Designing a minibinder for oxidized purine nucleoside triphosphate hydrolase from the Patescibacteria group

Target sequence: MQEEKVLFKATVCIPIKDGQVLLGMKTRKIGMGCWNGYGGGVDEGETIAECAIRELEEEVGLKAKFDDLEKVAIVDFHNEKSDGSMFVSRVHFFLVKDWIGEPTETEDGAMVTPTFFDLTDLPYDKMMPADREFFPLILNGKKVLVESHYTPYQKELKREVKIQEVEELPEE

Starting binder sequence: MDEELEERYSKMTAEERHAEFRKIVRKIVKNAKSPEEALRLLKEEEPVVDVILPLDDKEGELDDPEDYF

Predicted structure:
């Protein structure tokens, strides 16, 4: 049995302060119509943490320091492409506990309406299917390794999300 | 009523539909008195949003890993 290779590394930042979580509405590409955290792909030559900080500023205008980041999940998204082939995205999720600046939208409107939600009132029914499974854990002080399998365009989960709680997360 | 919405949006390009979706979301969130009210109003708007953003508009063009962000 051939092991699938990770083709893409990315980060997602979830700003959290005073019992509230900042999410934005995605309006384009995979996941449009859902509330999401802020992230993107790791550039050549940058670390995972550097990517998290860079993408947070690019996507919502918030400036954070390394010490403001808390690693909370590594999620392998096994994605089926429209032609039936597969690729894996390994996404590192961070809670961001402090920052400078106010939430802003990008000019292209890819993410709009940055909104602070109470931790007890997240919009799970309009979040990505796998996120619904592990966000409650990472927002409740857990660290997790997650394996998810999606149909094309992340429309539906192909099977149960596998979650393993851990004491510490690997750096990569 | 749904037939009128479907006819209206069937004449729009994908880009125009995405712009219309952004307008709806921005208006609701800006005018809502709380995040809870915003979510309620967005849920009430789902029938219109589902017509604007049908599931198939993005398939064939979104096969690269970067399209997931």

Every structure and binding outcome here is a computed prediction, and none has been measured in an experiment.

1. Problem: If the starting binder, our first parent sequence, acquires V25S, L39F and P65Y, which way does predicted binding move? Solution: Sharply downward. The candidate has no reliable pose. In the parent, V25 rests on target M25, V112 and T113, L39 on target W35, F117 and P123, and P65 on target F8 and F87. Lost packing or crowding could be responsible, but no change is tested alone.

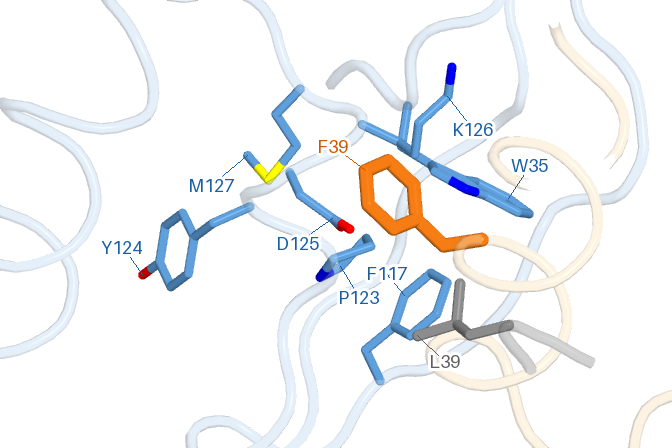
L39F overlaid on the parent's pose near target W35, F117 and P123, with the old side chain gray, the new one orange and target residues blue. In every panel, a dashed line is a polar contact in that particular model; the discussion ignores those that don't recur across predictions.

2. Problem: Does P35L, in the binder's third helix, help or hurt predicted binding? Solution: It hurts badly. Leucine touches target T115 and F117 just as proline does, and binder K43 even gains a salt bridge to target D125. The contacts do not explain the loss.

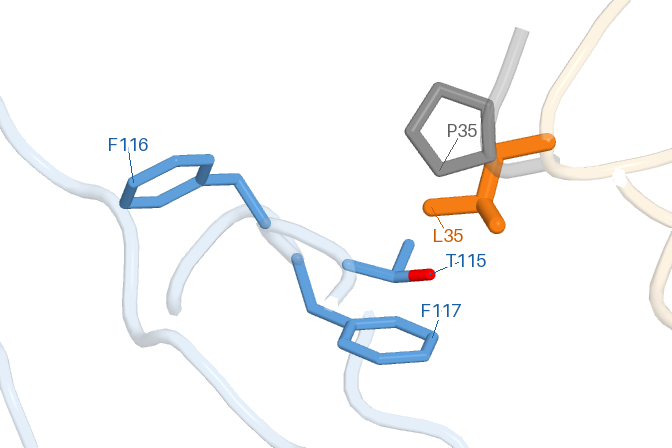
P35L beside target T115, F116 and F117.

3. Problem: Is predicted binding lower or higher after V29L, E46Q and F69V? Solution: Much lower. No dependable complex emerges. The parent's V29 touches target T113, E46 pairs with target K126, and the terminal F69 nestles against target F8, A10, G40 and V91. Removing a charge and an aromatic ring may both cost something, though their effects cannot be separated.

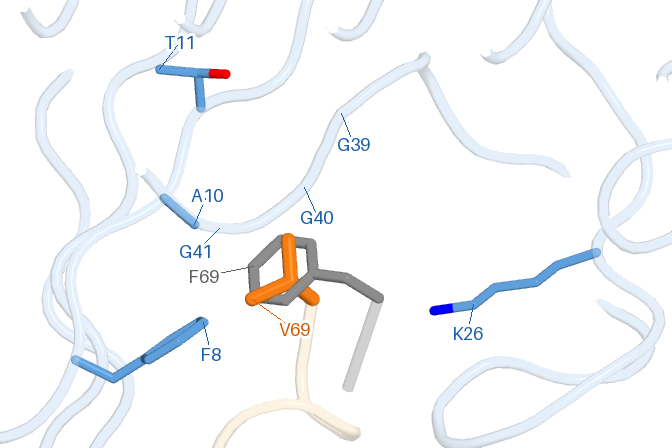
F69V among target F8, A10 and G40.

4. Problem: Determine whether predicted binding rises after Y68N in the binder's tail loop. Solution: No, it stays about flat, and the parent is kept. Tyrosine lies against target I30, N79, F87 and Q154. Asparagine gives up that packing, retains the backbone hydrogen bond to target K26 and adds a hydrogen bond to target S89, which may compensate.

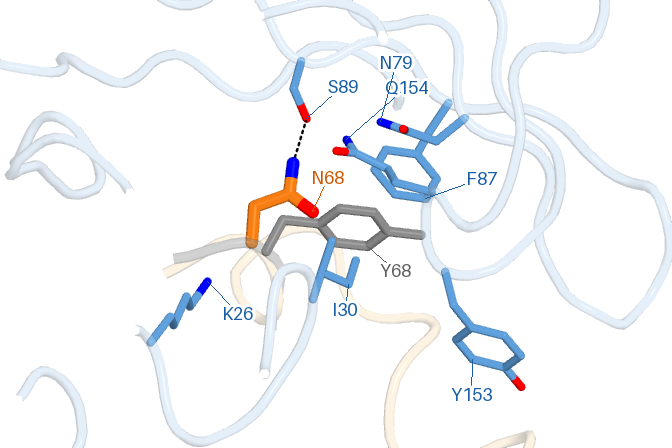
Y68N with target K26, I30, F87 and S89.

5. Problem: Is L39T, in the third helix, expected to disrupt association with the target? Solution: No, it is predicted to promote it, and this candidate becomes the parent sequence. Leucine touches target W35, F117 and P123. Threonine keeps P123 and hydrogen-bonds to W35, while binder L42 settles onto W35 and binder K43 onto target K126. A smaller, polar side chain may let the helix seat better.

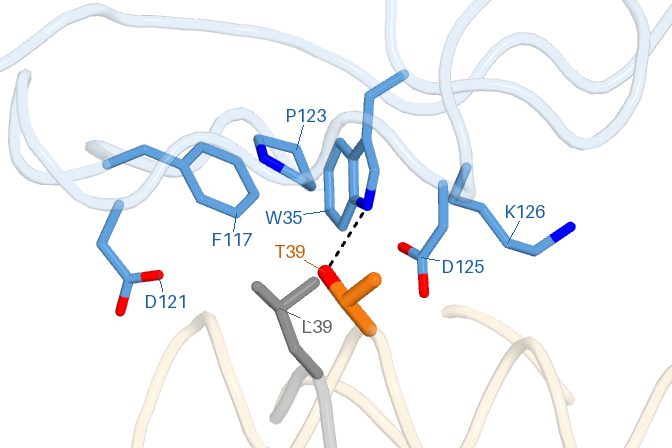
L39T near target W35, F117 and P123.

6. Problem: For predicted binding, is the P35M variant an upgrade or a downgrade? Solution: A large downgrade. Proline's fit against target T115 and F117 gives way to an uncertain pose. Taken with leucine, this suggests that extra hydrophobic bulk alone does not suit the site.

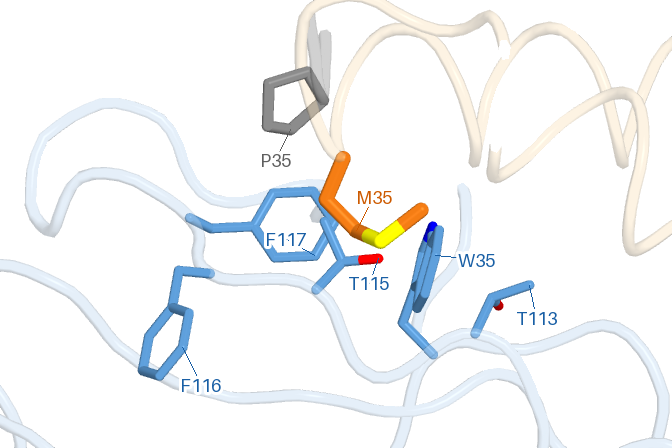
P35M overlaid on the parent's pose near target T115 and F117.

7. Problem: Suppose the parent sequence acquires L42E, P65L and F69K. Where does predicted binding go? Solution: Far downward. The binder cannot be placed reliably. Charges replace L42, which lies on target W35 and K126, and F69, which occupies the nonpolar site around target F8 and V91. Burying them is plausibly costly, but losing proline beside target F8 and F87 could also matter.

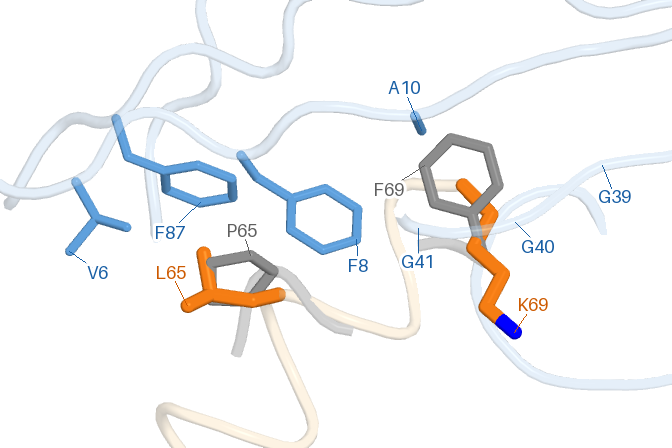
F69K and P65L near target F8, A10, G40 and F87.

8. Problem: Do L42R, L62K and D63H help or hurt in the prediction? Solution: They hurt greatly. Again the pose is unresolved. The parent's L42 touches target K126, L62 touches target K29, I30 and Y153, and D63 hydrogen-bonds to target S82. New positive charges beside those lysines may be repelled, although no single change can be blamed.

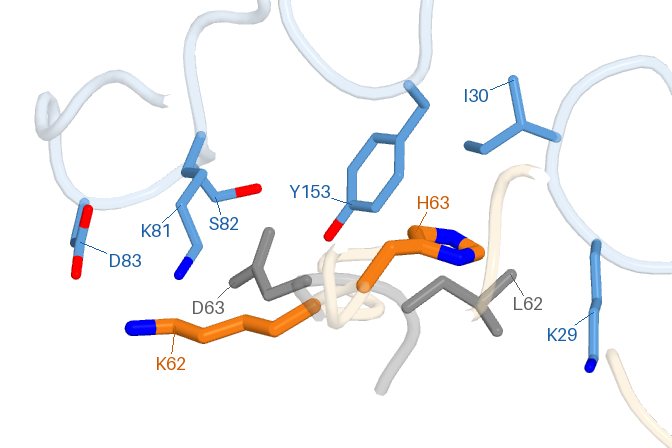
D63H and L62K near target K29, I30, S82 and Y153.

9. Problem: After V29A, L62W and D63E, is computed binding lower or higher? Solution: Much lower. Alanine keeps target T113 but loses W35. Tryptophan keeps target K29 and I30 while trading Y153 for M32. Glutamate preserves the hydrogen bonds to target S82 and reaches K81 and Y153. These contacts leave the drop unexplained, so a busier interface need not be a better one.

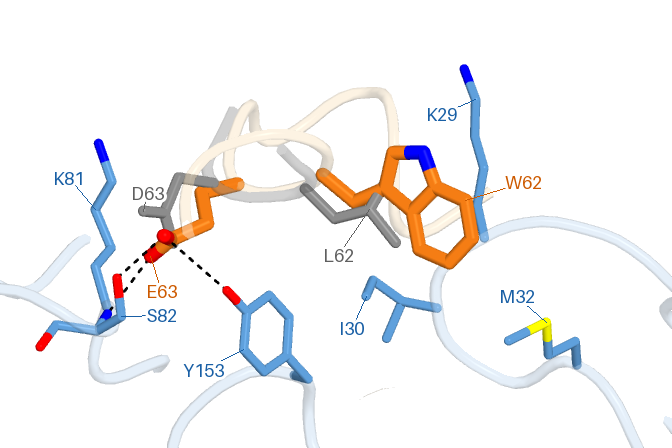
D63E and L62W with target K29, I30, M32, S82 and Y153.

10. Problem: Determine whether D63N, D67R and Y68H raise predicted binding. Solution: No, it holds roughly level, and the parent stays. N63 still hydrogen-bonds to target S82, and H68 still touches target I30 and F87. R67 loses the backbone hydrogen bond to target I30 and sits near the like charge of K29. A new salt bridge from binder E61 to target R28 may offset this.

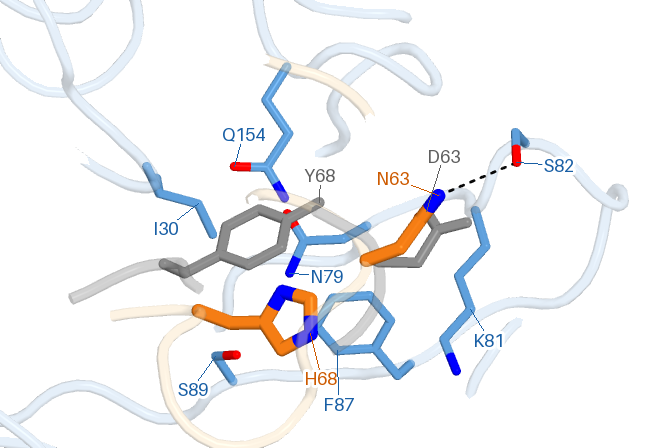
Y68H and D63N near target I30, S82 and F87.

11. Problem: Does K43L, in the third helix, disrupt the modelled association? Solution: No, it is essentially unaffected, and the change is not kept. Leucine lies against target D125 and K126 as lysine does, suggesting that this contact needs only a stretch of hydrocarbon.

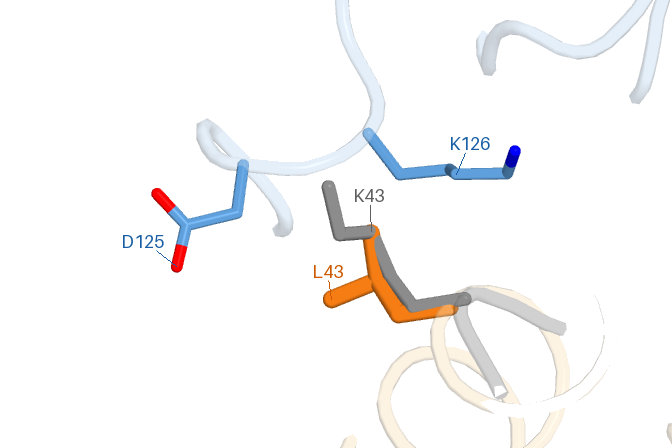
K43L beside target D125 and K126.

12. Problem: Is the tail variant D63S a predicted upgrade or downgrade? Solution: Neither; it is a sideways move, so the parent stands. The hydrogen bonds to target S82 give way to one from the binder's backbone to target K81. The S82 bonds appear dispensable.

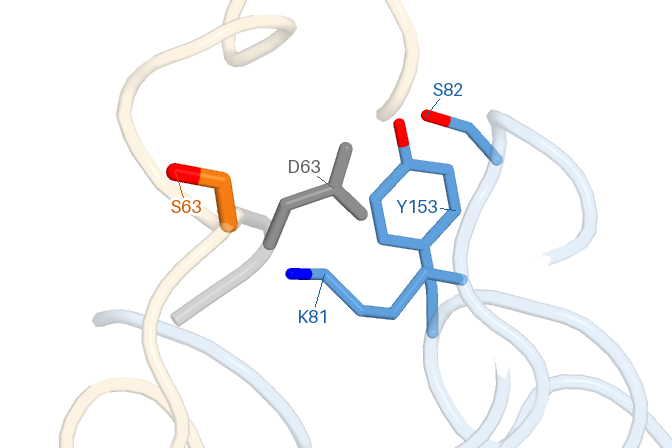
D63S near target K81, S82 and Y153.

13. Problem: If the parent sequence takes on E66Y, which way does predicted binding move? Solution: Probably nowhere, and the change is dropped. Glutamate rests on target F8, whereas tyrosine only grazes it. An aromatic neighbour evidently does not guarantee useful stacking.

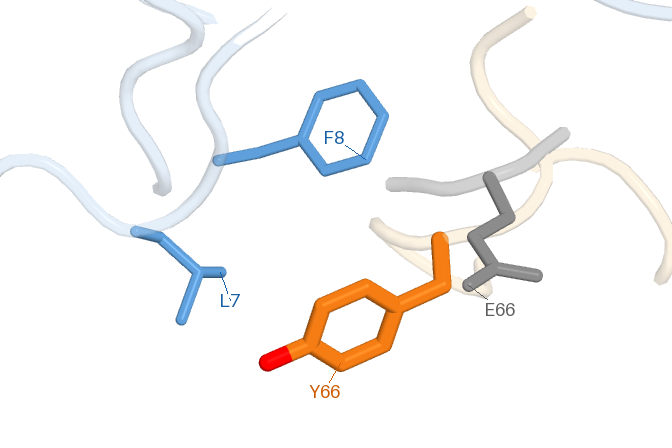
E66Y beside target L7 and F8.

14. Problem: Does D63N on its own help or hurt predicted binding? Solution: Neither, so the parent remains. Asparagine keeps a hydrogen bond to target S82, and its backbone bonds to target K81. As with serine, the negative charge seems unnecessary here.

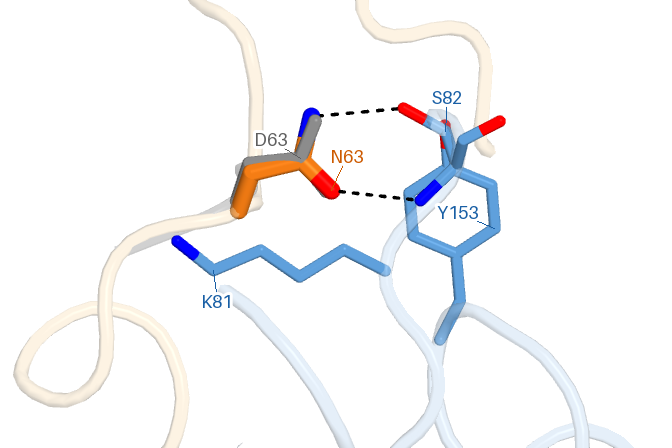
D63N near target K81, S82 and Y153.

15. Problem: Is predicted binding lower or higher after G60K, at the start of the tail? Solution: Essentially the same, and the change is not adopted. Glycine has no lasting target contact in this parent, and lysine merely brushes target Y153, probably too lightly to matter.

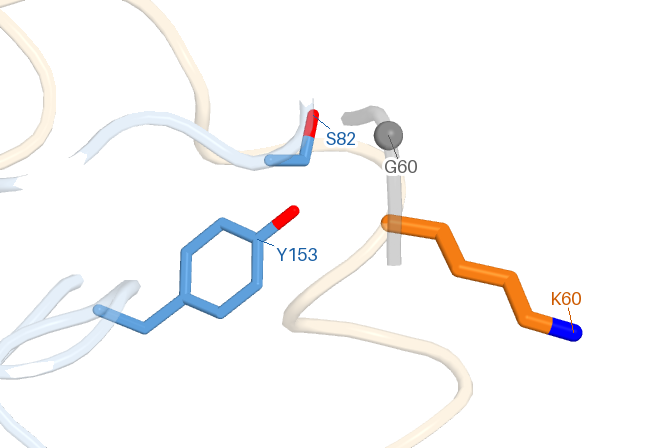
G60K near target S82 and Y153.

16. Problem: Determine whether computed binding rises after L42T, E46K and F69H. Solution: No, it falls. T42 leaves target W35 for M25 and a backbone hydrogen bond to K126. K46 loses the salt bridge to target K126 and approaches the positive K155. H69 gains a backbone bond to target K26 but loses F8, A10 and V91. Thinner packing and charge repulsion are both plausible causes.

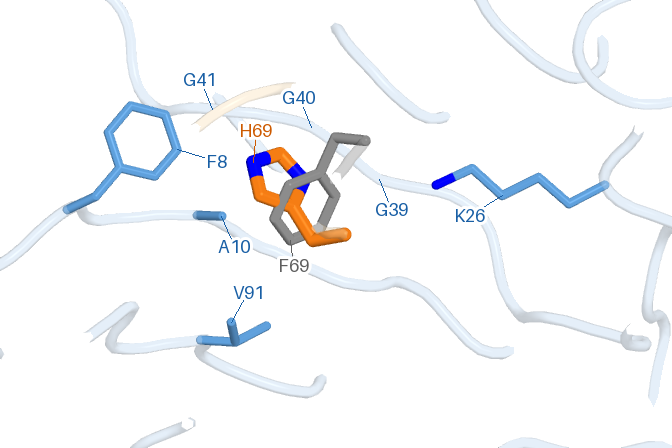
F69H among target F8, A10, K26, G40 and V91.

17. Problem: Do R8K, E36K and L42F disrupt the predicted association? Solution: No, they promote it, and this candidate becomes the parent sequence. Binder position 8 stays clear of the target. K36 barely reaches target D121 but removes a like-charge pairing with it. F42 retains target W35 and K126 and adds M25, while binder D50 gains a salt bridge to target K155. Fuller packing and reduced repulsion may share the credit.

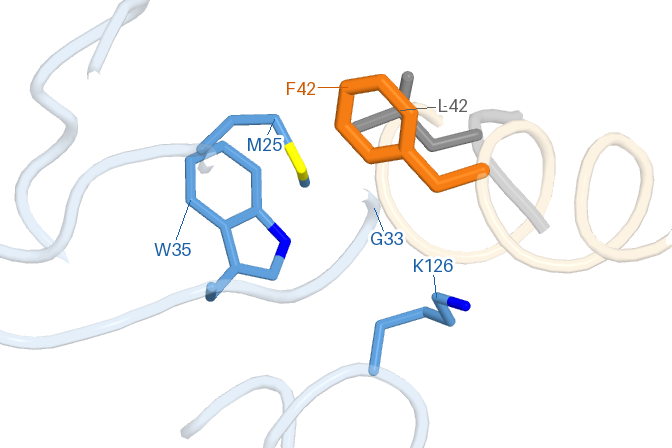
L42F with target M25, G33, W35 and K126.

18. Problem: For predicted binding, is P35K an upgrade or a downgrade? Solution: An upgrade, and it is carried forward. Lysine keeps target F117 and trades T115 for a hydrogen bond to the backbone of F116, although binder T39 loses its contacts with target W35 and P123. Lysine's polar tip may supply what leucine and methionine lack, though those changes were made in earlier parents.

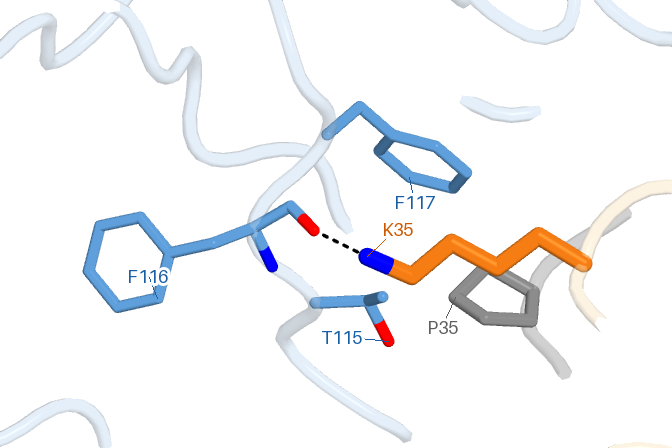
P35K beside target T115, F116 and F117.

The best design carries R8K, P35K, E36K, L39T and L42F. It is predicted to bind far better than the starting binder, with a confidently modelled interface.

Final binder sequence: MDEELEEKYSKMTAEERHAEFRKIVRKIVKNAKSKKEATRLFKEEEPVVDVILPLDDKEGELDDPEDYF

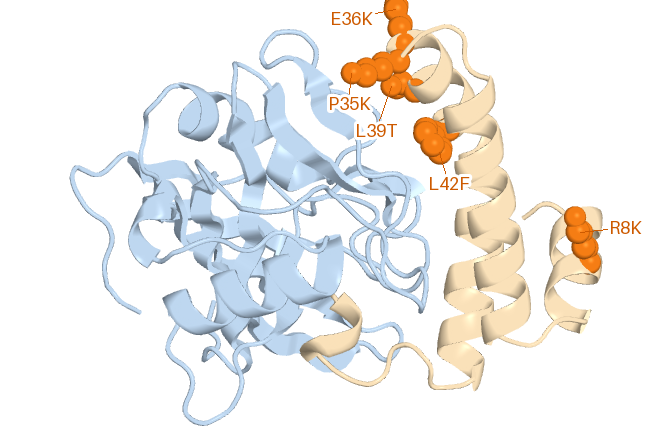
The final complex, with the target pale blue, the binder pale orange and the side chains that differ from the start as orange spheres.

The predictions favor a binder that grips this target with its second and third helices and its tail, with the gains coming from the third helix. At binder position 35 they favor lysine, which lies along target F117 and bonds to the F116 backbone, over leucine or methionine. At 39 they favor small, polar threonine over leucine, even though its hydrogen bond does not last. Phenylalanine at 42, spanning target M25, W35 and K126, and lysine at 36, near target D121, look useful, but are supported only as part of a combined change.

Elsewhere, the favored design keeps hydrophobic F21, V25 and V29 on the target surface formed by M25, T27, V112 and T113. Binder R26 pairs with target E105, and acidic E46 and D50 meet target K126 and K155. In the tail, L62 lies on target I30 and Y153, P65 on target F8 and F87, and F69 among target F8, A10 and V91. Every candidate that replaces V25, V29, E46, L62, P65 or F69 fares worse in the predictions, though always with other changes present. Binder positions 43, 60, 63, 66 and 68 tolerate their single changes without predicted gain. The predictions suggest avoiding purely hydrophobic bulk at 35 and, more tentatively, charges at 42 or 62 and the loss of phenylalanine at 69.